Biochemist: A histidine on one of the target's helices sits among several binder side chains. The target is an antitoxin Xre/MbcA/ParS-like toxin-binding domain-containing protein: MTVRAETAVINSLKSSGFTLPEITRLVVSKRSLERRQQNREPLSATESDRALRLSRIHDHAVRVFGSAEKANRWLRKPSRALDGVVPLDLLASETGAHIVDSELHAIDHGMFA

The binder is a nanobody, numbered sequentially rather than by an antibody scheme, and starts as: QVQLVESGGGLVQAGASLRLSCAASGSTSIKRVLNMGWYRQAPGKQRELVAAINNSDGYTNYADSVKGRFTISRDRAKNMVYLQMNSLKPEDTAVYYCNFATIAGGRLSESWGQGTQVTVSS

Folding the sequences together gives this model.
Amino acid sequence: MTVRAETAVINSLKSSGFTLPEITRLVVSKRSLERRQQNREPLSATESDRALRLSRIHDHAVRVFGSAEKANRWLRKPSRALDGVVPLDLLASETGAHIVDSELHAIDHGMFA
Amino acid sequence: QVQLVESGGGLVQAGASLRLSCAASGSTSIKRVLNMGWYRQAPGKQRELVAAINNSDGYTNYADSVKGRFTISRDRAKNMVYLQMNSLKPEDTAVYYCNFATIAGGRLSESWGQGTQVTVSS
Repeated sequence: MTVRAETAVINSLKSSGFTLPEITRLVVSKRSLERRQQNREPLSATESDRALRLSRIHDHAVRVFGSAEKANRWLRKPSRALDGVVPLDLLASETGAHIVDSELHAIDHGMFA
Repeated sequence: QVQLVESGGGLVQAGASLRLSCAASGSTSIKRVLNMGWYRQAPGKQRELVAAINNSDGYTNYADSVKGRFTISRDRAKNMVYLQMNSLKPEDTAVYYCNFATIAGGRLSESWGQGTQVTVSS
């Protein structure tokens, strides 16, 4: 059962380096976020899953690249391994997130091989 | 165009096992498939990821609710993906969908099967 996260999780994502436009594109629409904050409502189960997805992928990227700055740069640059797609744009879906997660795994293995 | 056909669903009692299979057919090169996975959708709920596997290196991810009970695998030669479901619970009741994903034209492109029903009675 999915836990519904408080809207305060949005501040945690901003601290990780996600901008509000990125968050409203990937996690919760601007209108929904404003309504939930106004009504002191938690994010929906779906929105909470999306927030956790971003957090998980960011943590993985930081482990692979060694710093938040490098991780944030990689997430926003077109990737040759992903046929020129920006990794951040794939985080709009679970399938896309797994593709990004797999690429981070592959980079991590090449770093040690 | 890739066509996906799921099989292996059914009605079982809690604690039982099922193995789902997904066959890919059509003219699309399997080399371009980056990801294969299983999703499920229970009545009144959104479709959720159950398990995914990277086609190239076999790297897997699982939903927390199925970790330790479900195993995804693939057979690249046969263009097959499988989901072994052990220790089934009534909460696992859903239509299970196979998904193949690639990147084409700078965009994520997904193919979906028609679904197979899994029902777990208490």

Structural biologist: That is target H98, met by binder N35, A52, Y59 and N61. All structures and binding effects here are computed, not measured. Each mutant is compared with the template, the best design so far.

Biochemist: What does binder G106->R do in CDR3?

Structural biologist: The glycine grazes target V85. Predicted binding is reduced, so the template stays. No reliable bound arrangement emerges; perhaps this loop accommodates a side chain poorly.

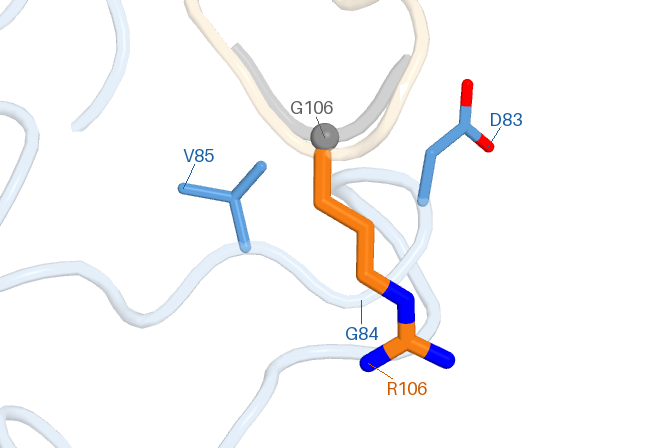
G106->R near target D83, G84 and V85, with the old residue gray, the new orange and the target's residues blue. Each close-up shows one of several predicted models, with close polar atoms joined by dashes; only those that persist from model to model count as bonds in the text.

Biochemist: And L34->M in CDR1 with N54->D in CDR2?

Structural biologist: The leucine rests on target I99, the asparagine on target S102. Predicted binding is improved, and this becomes the template. Methionine brushes target A81, L82 and I99, aspartate stays against S102, and binder N35 loses its packing against target H98. These contacts don't explain the gain, and neither mutation can be credited alone.

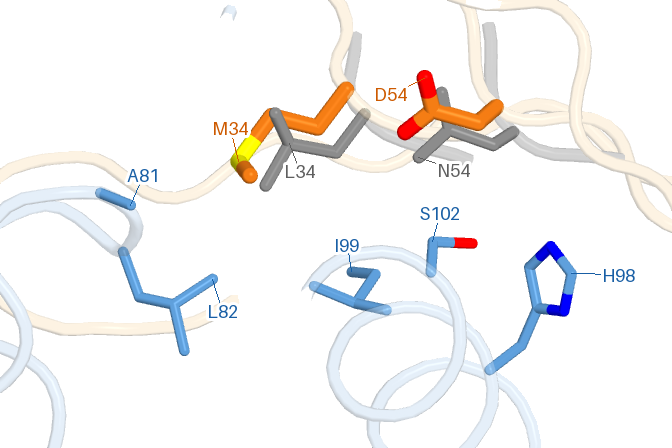
L34->M and N54->D with target A81, L82, H98, I99 and S102.

Biochemist: How does G106->R fare on this template?

Structural biologist: Here the glycine skims target D83 and V85. The modelled interface deteriorates. Arginine only brushes target D83, G84 and V85, apparently gaining little for its bulk.

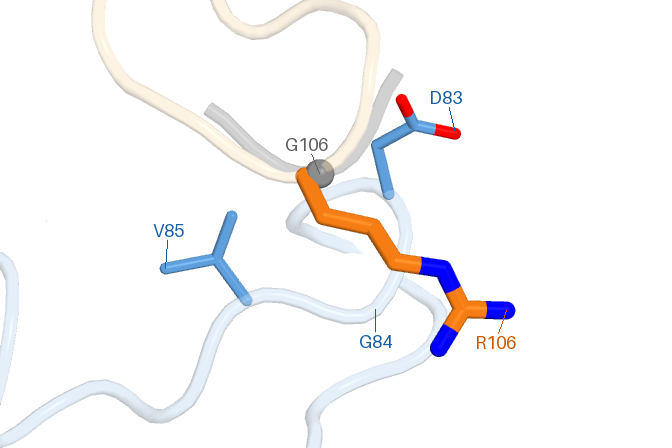
G106->R beside target D83, G84 and V85.

Biochemist: What about N35->R in CDR1?

Structural biologist: The asparagine lies against target I99. Predicted binding is sharply reduced, with no dependable placement of the nanobody. A long, charged side chain probably fits badly beside that hydrophobic residue.

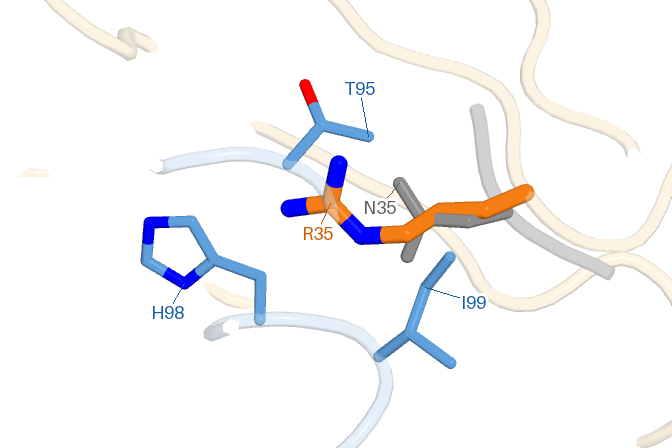
N35->R with target T95, H98 and I99.

Biochemist: And Y59->T in CDR2?

Structural biologist: The tyrosine spans target D101, S102 and H105, hydrogen-bonding to D101. The modelled interface deteriorates greatly, leaving the complex uncertain. Threonine keeps a hydroxyl but likely lacks the reach and broad ring to cover this helix.

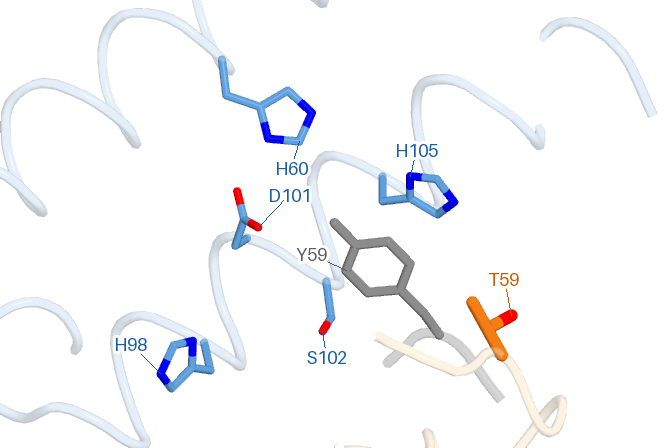
Y59->T with target D101, S102 and H105.

Biochemist: Suppose Y59->H comes with I103->P in CDR3?

Structural biologist: The tyrosine covers that same stretch, while the isoleucine nestles against target L82 and L90. Predicted binding is greatly reduced, and no new contacts can be trusted. Histidine may fall short of target D101, or proline may distort the loop.

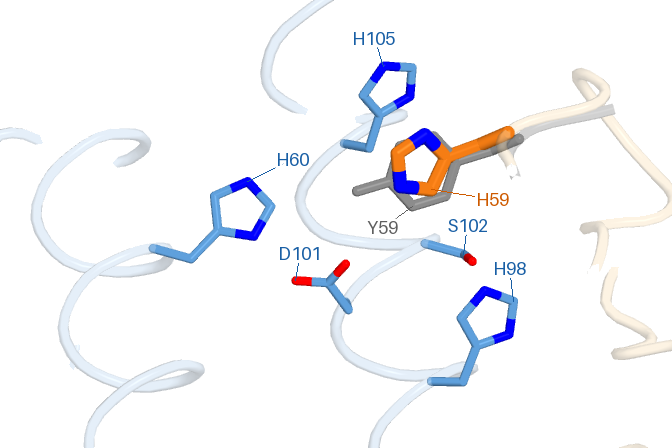
Y59->H with target D101, S102 and H105.

Biochemist: What of D54->E with N99->S in CDR3?

Structural biologist: The aspartate sits against target S102, and the asparagine just reaches target T95. The modelled interface deteriorates severely, without a convincing docking. Glutamate could be too long, though serine may share the blame.

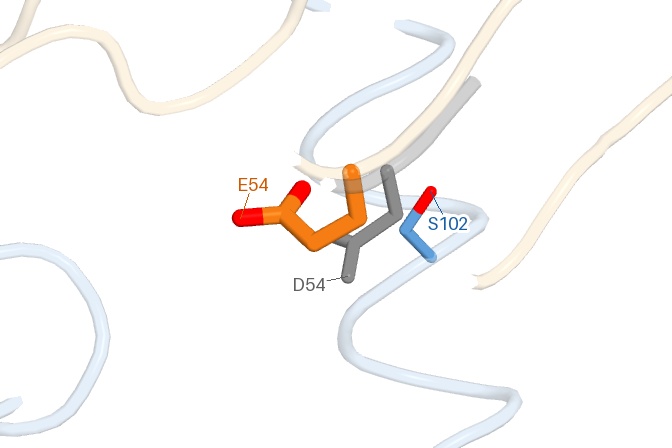
D54->E beside target S102.

Biochemist: And N61->L in CDR2?

Structural biologist: The asparagine leans on target H98 and hydrogen-bonds to it and to D101. Predicted binding is reduced. Leucine still touches H98 but cannot make those bonds, the likely cost. Binder A52 also loses target H98, and binder Y59 loses target D101.

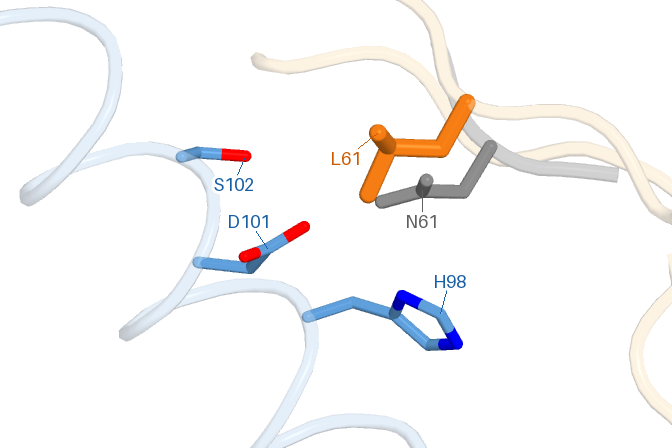
N61->L with target H98, D101 and S102.

Biochemist: How about N61->H with L108->V in CDR3?

Structural biologist: The asparagine bridges target H98 and D101; the leucine rests on target T95. This mutant's predicted binding is much reduced, and its position on the target is unclear. Histidine may disrupt the bridge, or the shorter valine may miss T95.

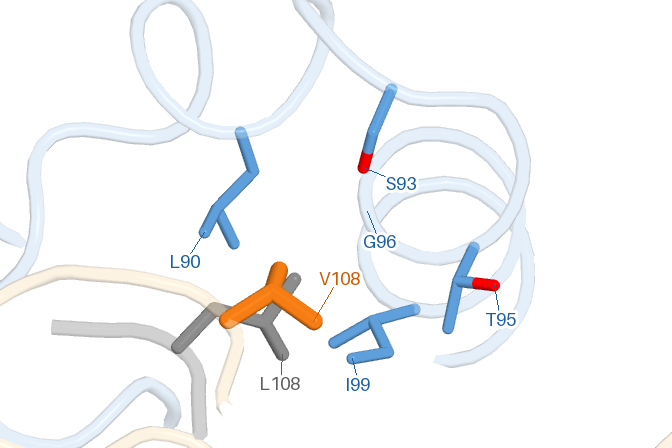
L108->V with target L90, T95 and I99.

Biochemist: What happens with A52->N in CDR2?

Structural biologist: The alanine's methyl meets target H98. The modelled interface deteriorates. Asparagine keeps that contact and adds a hydrogen bond, but binder Y59 loses target D101, and binder N61 stops packing against H98. The new bond seems to come at its neighbours' expense.

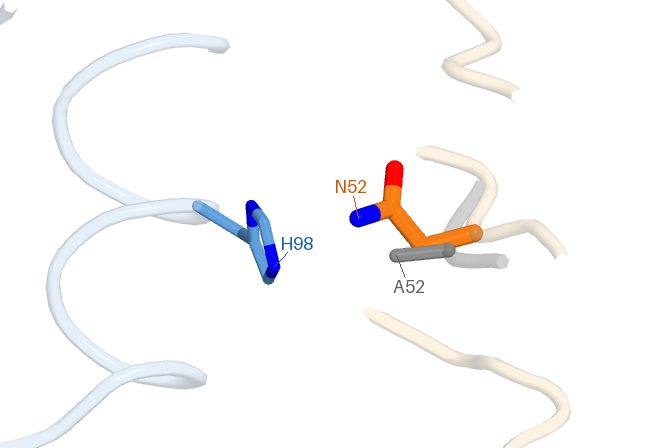
A52->N beside target H98.

Biochemist: And D54->G with G105->R in CDR3?

Structural biologist: The aspartate contacts target S102, and the glycine's backbone hydrogen-bonds to target D83. Predicted binding is reduced. Arginine preserves that bond, while the new glycine hardly reaches S102. Binder M34 settles onto target I99, but binder Y59 loses its bond to target D101 and binder L108 leaves target T95. Those losses may outweigh the gain, with either mutation responsible.

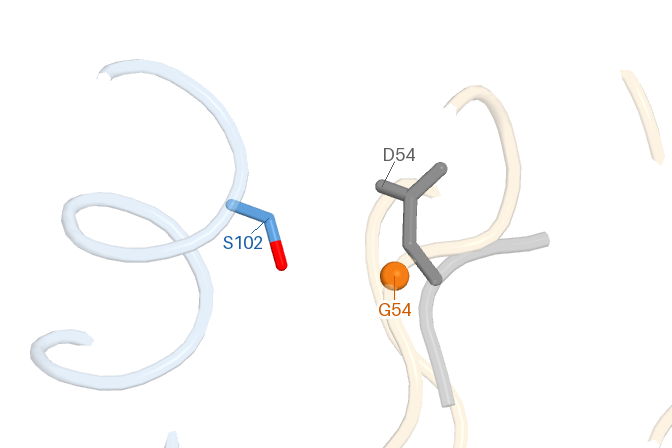
D54->G beside target S102.

Biochemist: What does G106->L do?

Structural biologist: The glycine lightly touches target D83 and V85. Predicted binding is heavily reduced, and no credible complex forms. The loop may need glycine's flexibility, or a branched, greasy side chain may sit badly beside D83.

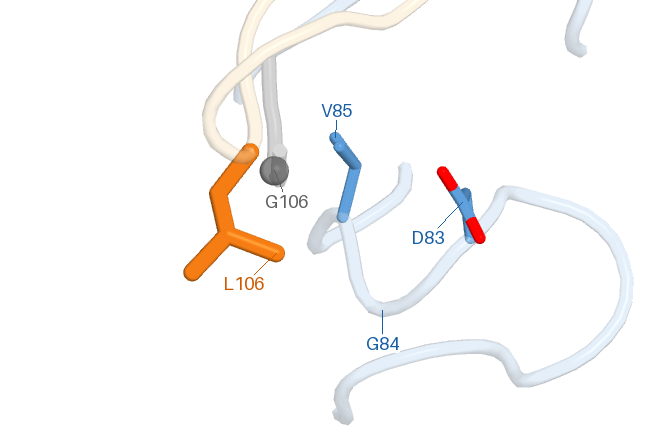
G106->L with target D83, G84 and V85.

Biochemist: And D57->N in CDR2?

Structural biologist: The aspartate grazes target H105 and A106. The modelled interface improves, so this mutation joins M34 and D54 in the template. Asparagine lies against target M111, and binder D54 gains a hydrogen bond to target S102. A neutral amide probably suits methionine better, and may ease repulsion with D54.

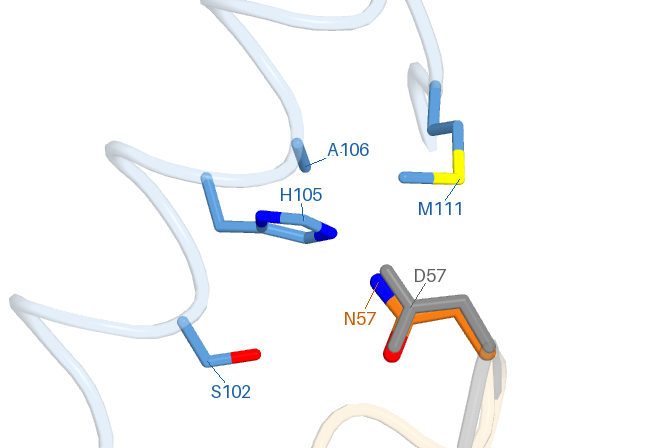
D57->N with target S102, H105, A106 and M111.

Biochemist: What about Y59->R with N99->G?

Structural biologist: The tyrosine still covers target D101, S102 and H105, and the asparagine skims target T95. The modelled interface deteriorates drastically, with no trustworthy contacts. Arginine might pair with D101 yet fail to replace the ring, though glycine could also loosen CDR3.

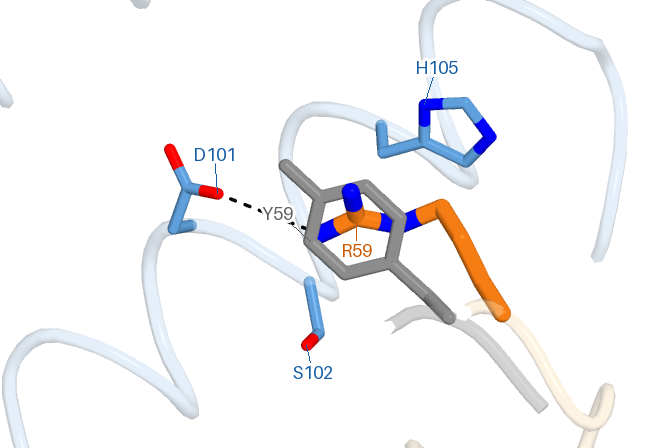
Y59->R with target D101, S102 and H105.

Biochemist: And N35->S with A104->K in CDR3?

Structural biologist: The asparagine rests on target I99, and the alanine brushes target D83. Predicted binding is improved, and both enter the template. Serine keeps the I99 contact, while lysine finds no lasting partner. Binder D54 gains a backbone hydrogen bond with target H98, which binder L49 no longer lies against. The smaller serine may let the helix settle closer, but its effect isn't isolated.

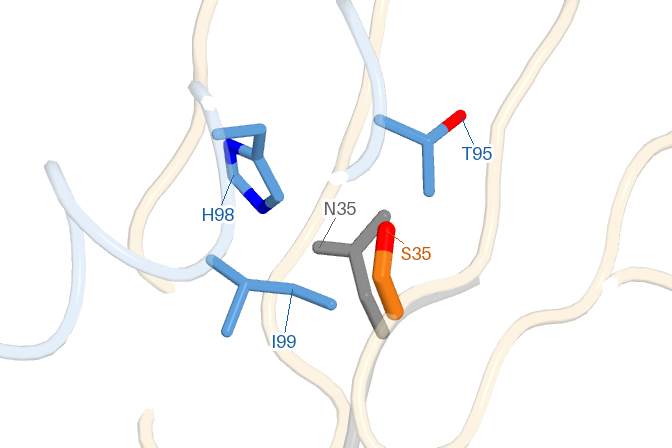
N35->S with target T95, H98 and I99.

Biochemist: How does A52->H fare?

Structural biologist: The alanine still sits against target H98. Predicted binding is reduced. Histidine touches H98 too, and binder L49 regains it, but binder D54 loses its backbone bond there. Again, extra bulk seems to disturb the neighbours.

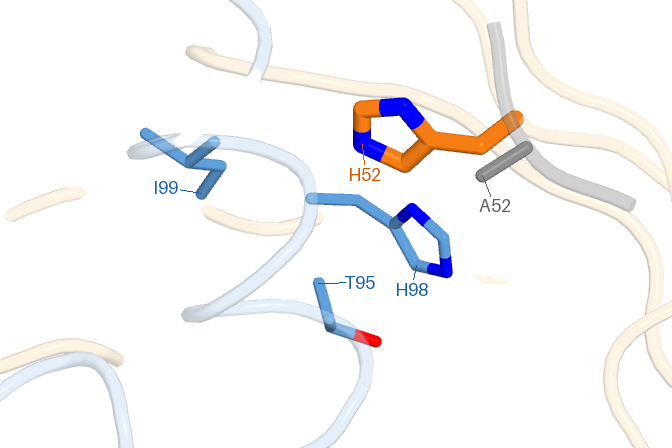
A52->H with target T95, H98 and I99.

Biochemist: And G106->R on the present template?

Structural biologist: The glycine just reaches target V85. Predicted binding is essentially unchanged, so the template stays. Arginine skims target D83, G84 and V85, while binder I103 loses target L90. Its cost seems to depend on the surrounding sequence.

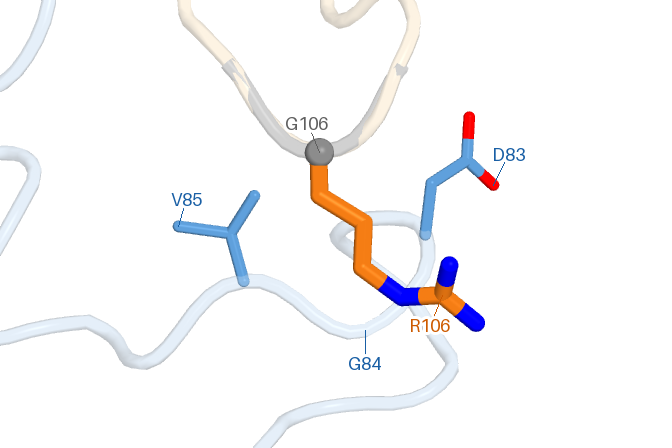
G106->R near target D83, G84 and V85.

Biochemist: What if T28->F in CDR1 accompanies G106->R?

Structural biologist: The threonine has no consistent target contact, and the glycine grazes target V85. The modelled interface holds about level, and neither mutation is kept. Arginine makes the same glancing contacts, and binder I103 again loses target L90. Phenylalanine finds no steady partner, probably lying outside the interface.

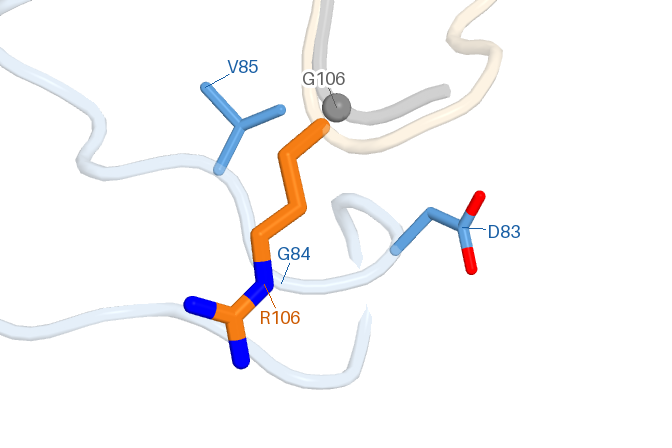
G106->R alongside target D83, G84 and V85.

Biochemist: Which design comes out best overall?

Structural biologist: The template carrying L34->M, N35->S, N54->D, D57->N and A104->K. Its predicted binding is greatly improved over the start, and its interface is confidently modelled: QVQLVESGGGLVQAGASLRLSCAASGSTSIKRVMSMGWYRQAPGKQRELVAAIDNSNGYTNYADSVKGRFTISRDRAKNMVYLQMNSLKPEDTAVYYCNFATIKGGRLSESWGQGTQVTVSS

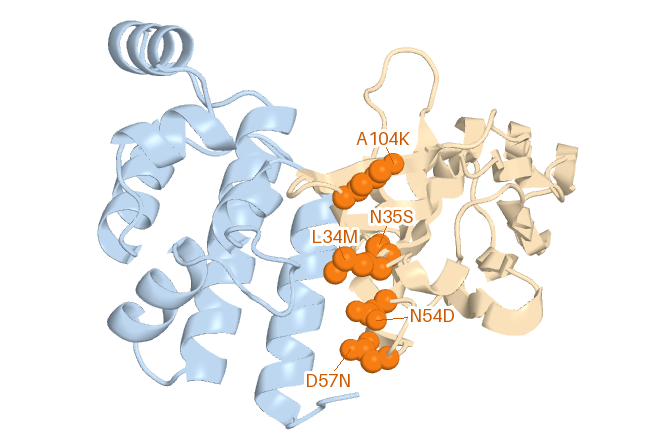
The final complex, target pale blue and binder pale orange, with side chains that differ from the start as orange spheres.

Biochemist: So what does this target want from a binder?

Structural biologist: The predictions favor a close fit along the helix bearing target H98. Binder Y59 supplies a ring and hydroxyl, N61 an amide bridging target H98 and D101, and A52 a small surface against H98. Neutral N57 suits target M111. Binder D54 bonds to target H98 and S102, and flexible M34 and small S35 meet target I99, although those three arrive in paired mutations.

Hydrophobic binder I103 covers target L82, V85 and L90. Around target T95, binder Y39, N99 and E110 provide hydrogen bonds and L108 provides packing, though no mutant tests these alone.

The predictions argue against replacing binder Y59 or N61, enlarging A52, or putting arginine at 35. At binder 106 they favor keeping glycine, since leucine is costly and arginine neutral at best.